Biochemist: The target is a flagellar basal body rod C-terminal domain-containing protein from an unclassified Photobacterium.

Target sequence: MEKLSAIDLMSLSMQIEKQKMETATYNLSIINQSFGDRLSVQRAQKVDVANLPSIDEVISGVRSKEIQVNSQDDGNVVGRVVSYEGGKPVIQYRSDIKIEAQMIHLNDATRAYEASLRLFNMNKEMSSKILQIGSKR

Starting minibinder: MSIKVRLLFLQIIVLVKEFKENSKKSPRSKYIYTQILFVLVERFLRSAKNNPKLRKIPKKILKKIEKEIKKNK

Folding the sequences together gives this model.
Amino acid sequence: MEKLSAIDLMSLSMQIEKQKMETATYNLSIINQSFGDRLSVQRAQKVDVANLPSIDEVISGVRSKEIQVNSQDDGNVVGRVVSYEGGKPVIQYRSDIKIEAQMIHLNDATRAYEASLRLFNMNKEMSSKILQIGSKR
Amino acid sequence: MSIKVRLLFLQIIVLVKEFKENSKKSPRSKYIYTQILFVLVERFLRSAKNNPKLRKIPKKILKKIEKEIKKNK
Repeated sequence: MEKLSAIDLMSLSMQIEKQKMETATYNLSIINQSFGDRLSVQRAQKVDVANLPSIDEVISGVRSKEIQVNSQDDGNVVGRVVSYEGGKPVIQYRSDIKIEAQMIHLNDATRAYEASLRLFNMNKEMSSKILQIGSKR
Repeated sequence: MSIKVRLLFLQIIVLVKEFKENSKKSPRSKYIYTQILFVLVERFLRSAKNNPKLRKIPKKILKKIEKEIKKNK
């Protein structure tokens, strides 16, 4: 059973925020893609984390499942009539992605990643100072 | 509660536990540990600004940590 240290959780936070940055960038990259079949639509993504331990599990040190950072389909698929053929509508489908929202997500994740990196580096500084007993003067 | 808020809370809890287990071993690590906790709590409070009840718990944790630091000085 692996115990989660504070530095492990800070590393996990960096991983999650980096994946959120990548996910926002991906969502922006597909914003103008349209498809003739609703099931063929490239869906917008969101980050999901599975098996995050409960407070009780962390306090007790009880074994937890492996924490997984995943991507999941998110948001709506919208259709638009682009023409008529023989009186029947021709519909194209796309993910309903709002640019402003994705830019906010990207900025938020970038700032959170940088904050987590600072915390990680502060933790490493603590470990390094322990190894440098009395030598830094 | 969002994943970000949950993860920050877990980091605070784990770090408090590590502080209690290790604070007697090094005065310098106590200082660095306190700075990390301050940053974590500040980030948590910003992330939970739309939930006043969630904000109370980290403020209590911060006050308790400040007491522990003064008591061990």

Structural biologist: Every structure and outcome here is a computed prediction, with no experimental confirmation.

Biochemist: The first step is K4F. K4, in binder helix 1, only grazes target E17 and A112. Is this a predicted gain-of-binding variant?

Structural biologist: No, predicted binding is neutral. The phenylalanine rests against target A112, but binder Q11 loses its hydrogen bond to the target backbone, so the changes may cancel. The parent sequence stays.

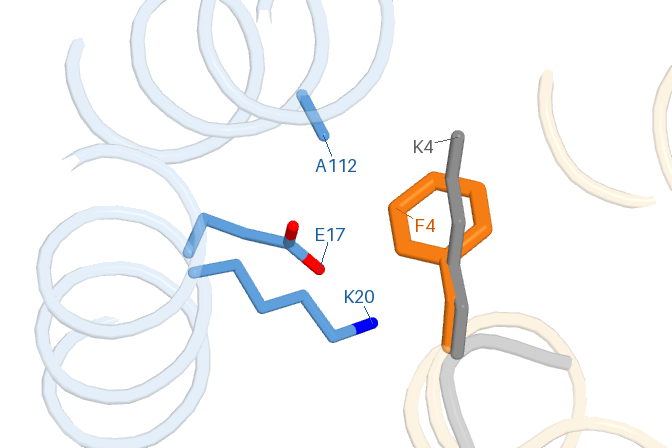
K4F near target E17, K20 and A112, with the old side chain gray, the new one orange and target residues blue. Throughout, dashed lines are the polar contacts of just the one model drawn; some don't hold up in repeat predictions, and the text doesn't count them.

Biochemist: Next is Q11E/R28E. Q11, in helix 1, touches target L9 and M10 and hydrogen-bonds to the L9 backbone. R28, in helix 2, lies against the similarly charged target K129. What is the predicted net effect?

Structural biologist: A net loss, so neither is kept. The variant has no reliable placement. A charge beside the hydrophobic L9 and M10 could be costly, but the replacements cannot be judged separately.

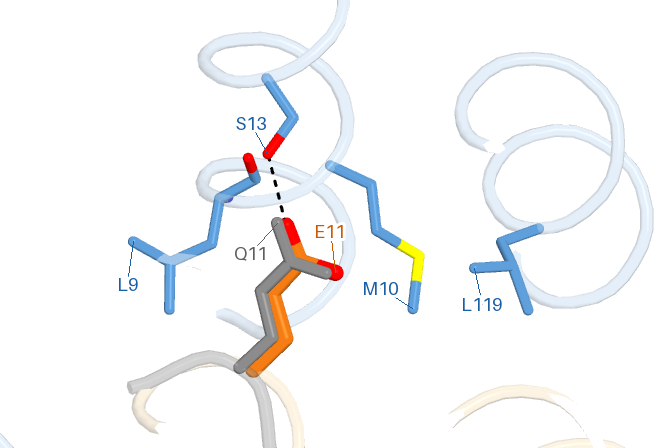
Q11E with target L9, M10, S13 and L119.

Biochemist: In helix 2, S29 just brushes target M126. Does S29I improve or worsen predicted binding?

Structural biologist: It improves it and joins the parent sequence. The isoleucine nestles against target I130 and I133, and binder N22 now reaches I130 too. It probably covers a hydrophobic patch that serine is too small and polar to use.

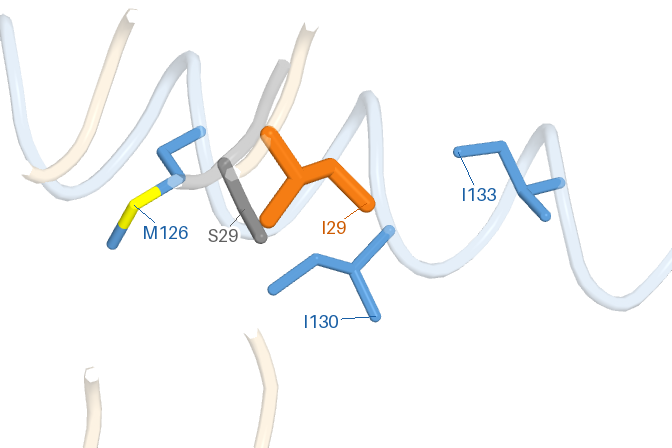
S29I with target M126, I130 and I133.

Biochemist: I3, early in helix 1, leans on target V49. Should I3V count as a modelled gain?

Structural biologist: No, it is neutral and is not kept. Valine still reaches V49, so the extra carbon of isoleucine seems dispensable.

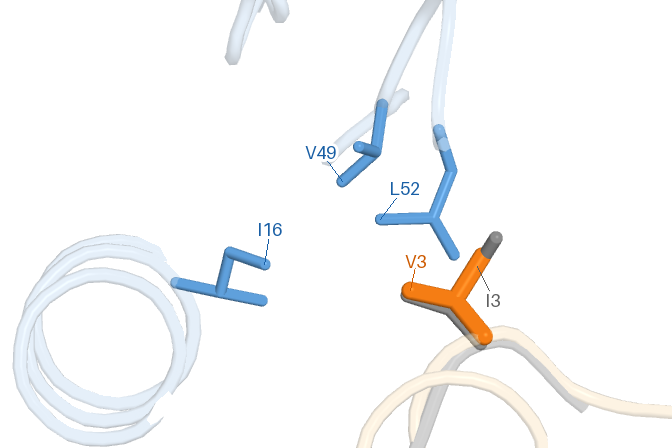
I3V with target I16, V49 and L52.

Biochemist: Q11I/E18V replaces two helix 1 residues that hydrogen-bond to the target backbone, Q11 at L9 and E18 at A6. What is the computed net effect?

Structural biologist: A large loss, and we discard it. Neither new side chain can form those bonds, and both make only glancing contact. Neighbouring contacts shift as well. The polar anchors probably help seat the helix, though either replacement could be responsible.

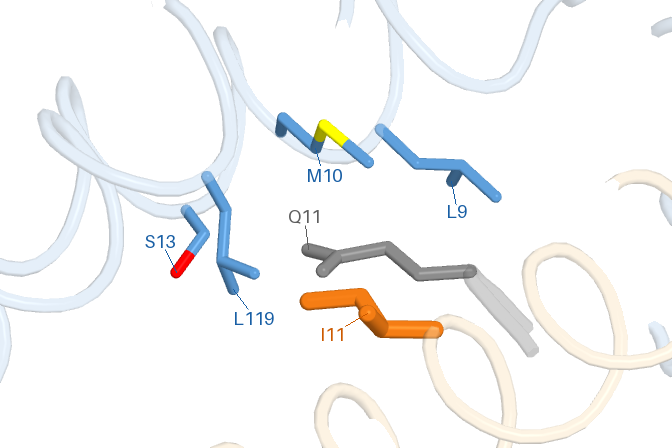
Q11I with target L9, M10, S13 and L119.

Biochemist: Now L7Y/V39W. L7, in helix 1, sits against target L9, L12 and S13, and V39, in helix 2, against target L119. Is predicted binding better or worse?

Structural biologist: Much worse, so the parent sequence stands. No dependable binding arrangement emerges. Either aromatic ring might overcrowd a site suited to a smaller side chain.

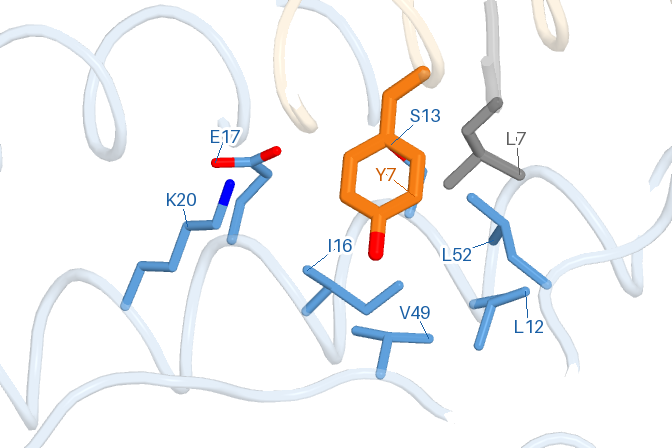
L7Y with target L12, S13, I16, E17 and V49.

Biochemist: L40, in helix 2, lightly touches target M10 and L119. Is L40F expected to gain binding?

Structural biologist: No, it is expected to lose a great deal and is dropped. The binder's position becomes uncertain. Leucine's light contacts don't explain this, though there may be no room for a rigid ring.

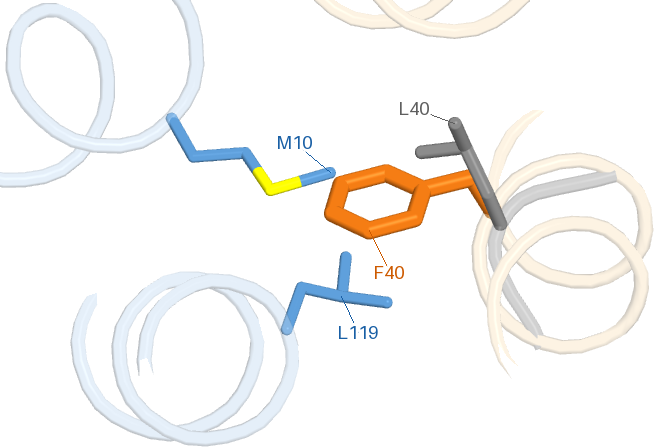
L40F, laid onto the parent pose, with target M10 and L119.

Biochemist: Back to the leucine beside target L9, L12 and S13: what is the predicted net effect of L7W?

Structural biologist: A large loss, again without a trustworthy pose, so leucine stays. Tryptophan is hydrophobic too, which suggests that size and shape matter here.

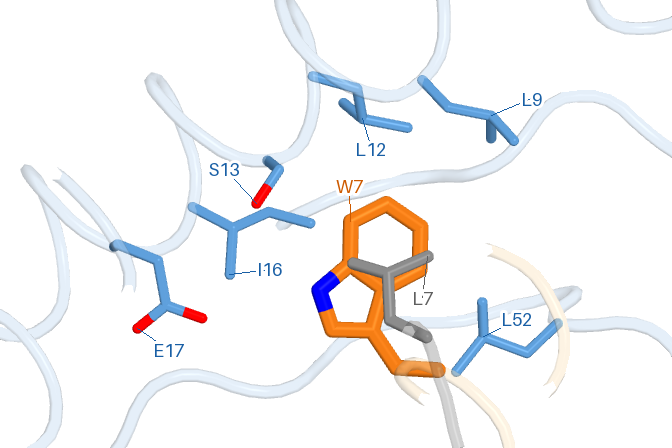
L7W with target L9, L12, S13 and I16.

Biochemist: And at that same site, does L7E help or hurt modelled binding?

Structural biologist: It hurts badly and is rejected. The complex is again poorly defined. Glutamate is near leucine's size, but burying its charge beside target leucines is probably expensive.

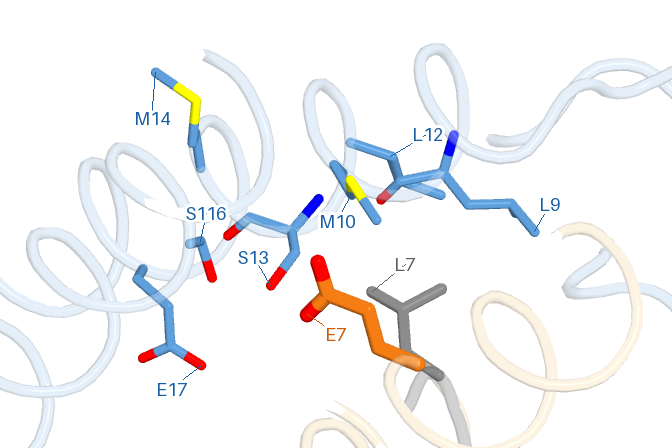
L7E, laid onto the parent pose, with target L9, L12 and S13.

Biochemist: Binder I29 lies against target I130 and I133. Is I29M a predicted gain?

Structural biologist: No, a large loss, so isoleucine remains. Methionine keeps I130 but misses I133, and binder L7, N22 and I32 also give up contacts. The patch seems to favor a compact, branched side chain over a flexible one.

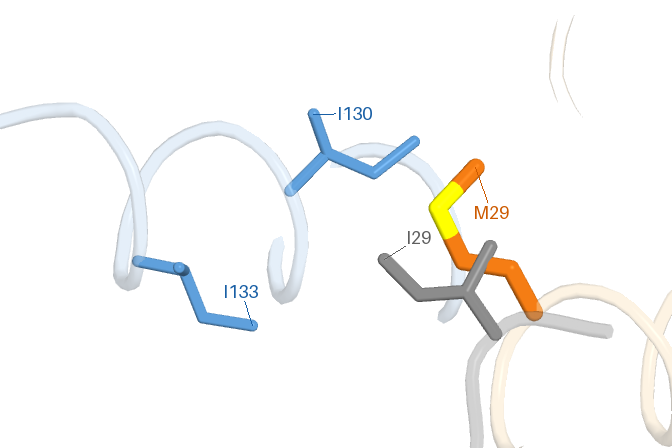
I29M with target I130 and I133.

Biochemist: L7Y/Q35Y changes the leucine beside target L9, L12 and S13, along with a helix 2 glutamine that skims target M122. What is the computed net effect?

Structural biologist: A large loss, with no credible placement, and neither is kept. The other position 7 variants make L7Y the suspect, but Q35Y is not tested alone.

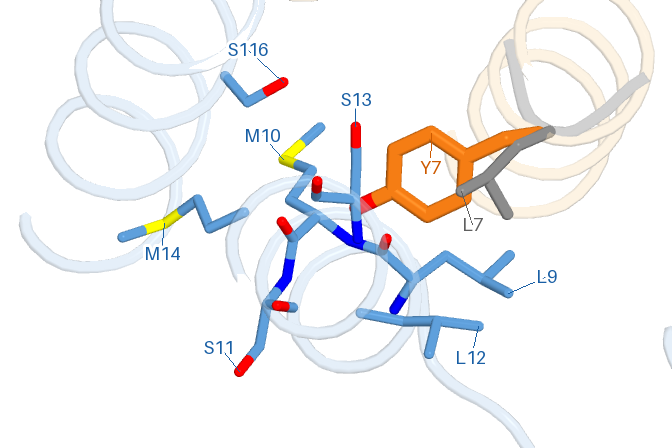
L7Y, laid onto the parent pose, with target L9, L12 and S13.

Biochemist: Next is R6Y/R28E. R6, in helix 1, rests on target L52, while R28 has no consistent target contact in the current parent sequence. Does predicted binding improve or worsen?

Structural biologist: It improves, and both are carried forward. Y6 keeps L52 and hydrogen-bonds to the target backbone at P53 and I55. E28 forms a salt bridge with target K129. Helix 1 contacts also shift, with I3 and L7 reaching target L52. Both replacements make chemical sense, but I cannot divide the credit. Their result does suggest that Q11E drives the earlier Q11E/R28E loss.

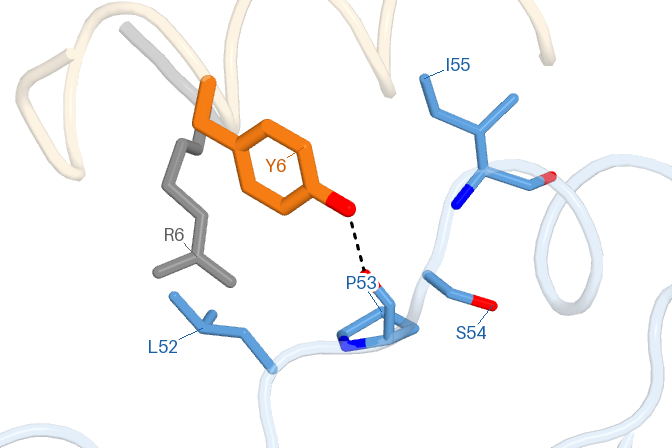
R6Y with target L52, P53, S54 and I55.

Biochemist: K17, in helix 1, hydrogen-bonds to the backbone of target I59. Is K17R a modelled gain?

Structural biologist: No, it is neutral, and lysine stays. Arginine bonds to the target backbone at L4 and V58 instead, but lies near the positive target K3, while binder V14 loses target V58. It looks like an even trade.

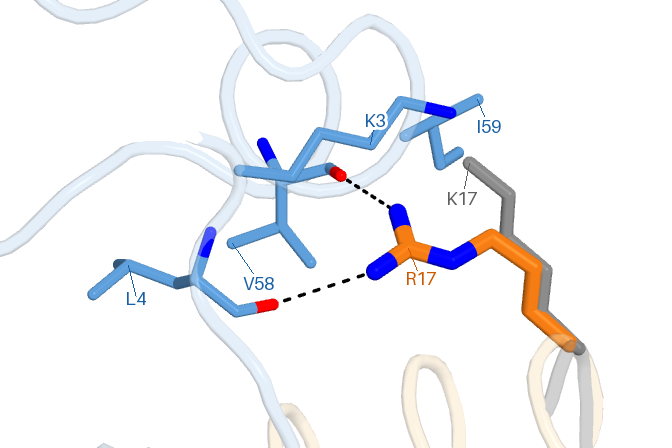
K17R with target K3, L4, V58 and I59.

Biochemist: Binder L7 now touches target L12 and L52. What is the expected net effect of L7F?

Structural biologist: A large loss, so it is set aside. The ring adds target L9, S13 and I16, yet binder Q11 loses its backbone hydrogen bond and its contact with M10, and I3 loses L52. The extra bulk apparently disturbs neighbouring anchors, so more contact need not mean a better fit.

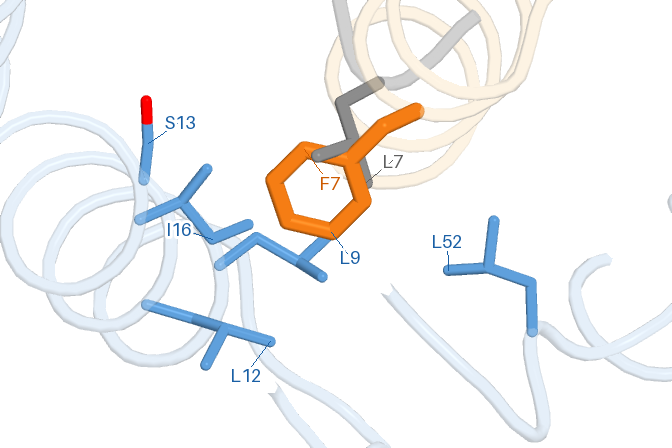
L7F with target L9, L12, S13, I16 and L52.

Biochemist: I32, in helix 2, lies across target M126 and K129. Does I32S improve or worsen computed binding?

Structural biologist: It improves it and enters the parent sequence. Serine keeps only M126, so the contacts don't explain the gain. Perhaps a smaller side chain lets the helix settle more comfortably.

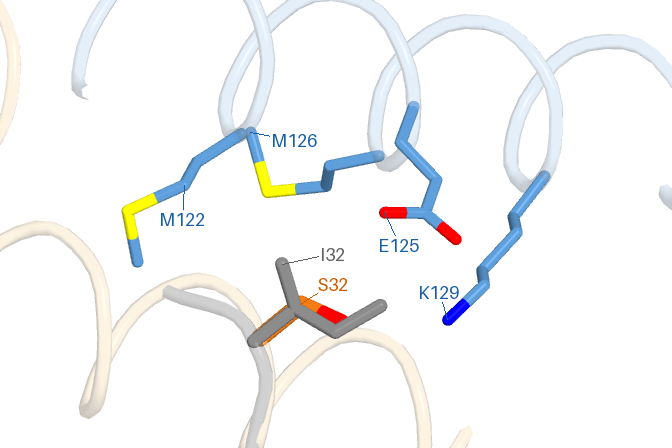
I32S with target M122, E125, M126 and K129.

Biochemist: Binder K4 still only grazes target E17 and A112. Should K4R be considered a predicted gain?

Structural biologist: No, it is neutral and is not adopted. Arginine forms salt bridges with target E17 and D108 and touches A112, but approaches the positive target K20, and binder F9 loses target I55. As with phenylalanine, new contacts seem to be offset.

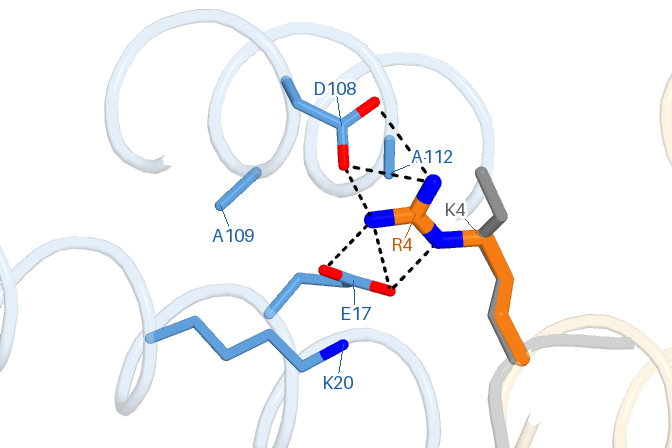
K4R with target E17, K20, D108 and A112.

Biochemist: Now I13N/E28M. I13, in helix 1, contacts target I55, and E28 pairs with target K129. What is the modelled net effect?

Structural biologist: A net loss, so both are dropped. Asparagine hardly reaches target I55 and I59, methionine touches K129 without a salt bridge, and Y6 loses its bond to the I55 backbone. Weaker hydrophobic contact, the missing charge pair or both could be responsible.

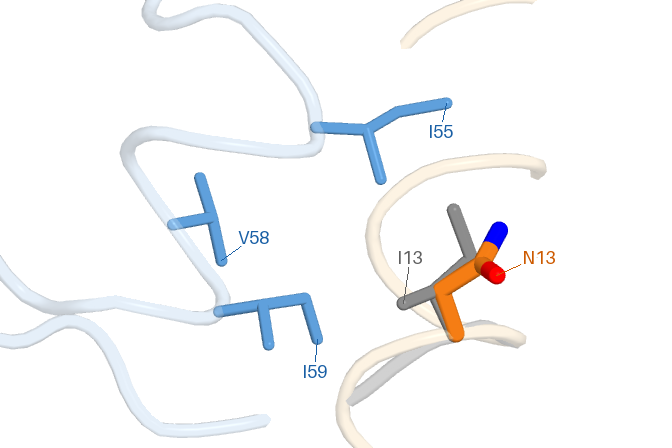
I13N with target I55, V58 and I59.

Biochemist: V14, in helix 1, touches target S5, A6, L9 and V58. Does V14A improve or worsen predicted binding?

Structural biologist: Neither; it looks neutral, and valine stays. Alanine retains only A6, and Y6 and F9 lose their hold on target I55. Binder I13 and K17 gain contact with target V58 and I59, which may compensate.

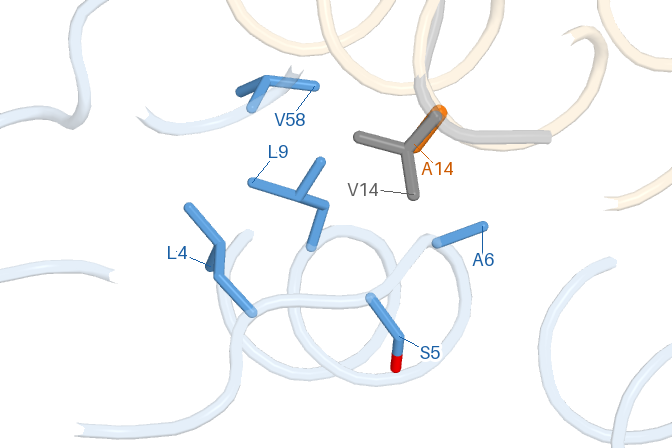
V14A with target S5, A6, L9 and V58.

Biochemist: Which design is best overall?

Structural biologist: The one carrying R6Y/R28E/S29I/I32S. It has a confidently modelled interface and is predicted to bind far better than the start.

Final sequence: MSIKVYLLFLQIIVLVKEFKENSKKSPEIKYSYTQILFVLVERFLRSAKNNPKLRKIPKKILKKIEKEIKKNK

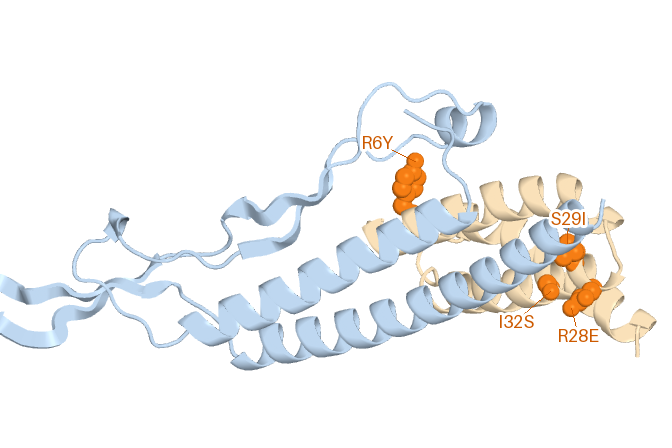
The whole final complex, with the target pale blue, the binder pale orange and side chains that differ from the start as orange spheres.

Biochemist: So what does this target want from a binder?

Structural biologist: On helix 1, the predictions favor leucine at position 7, against target L12 and L52. Judging from paired replacements, they also favor hydrogen bonds from Y6, Q11 and E18 to the target backbone, and a hydrophobic residue at 13 beside target I55.

On helix 2, they favor isoleucine at 29 against target I130 and I133, a small serine at 32, leucine at 40 and probably glutamate at 28 opposite target K129. Binder I36, V39 and R43 extend the interface along the same target helix, though none is varied alone.

Binder positions 3, 4, 14 and 17 tolerate the replacements tried, without predicted benefit. The things to avoid are aromatic rings or glutamate at 7, phenylalanine at 40, methionine at 29, and removing the polar groups at 11 and 18 together.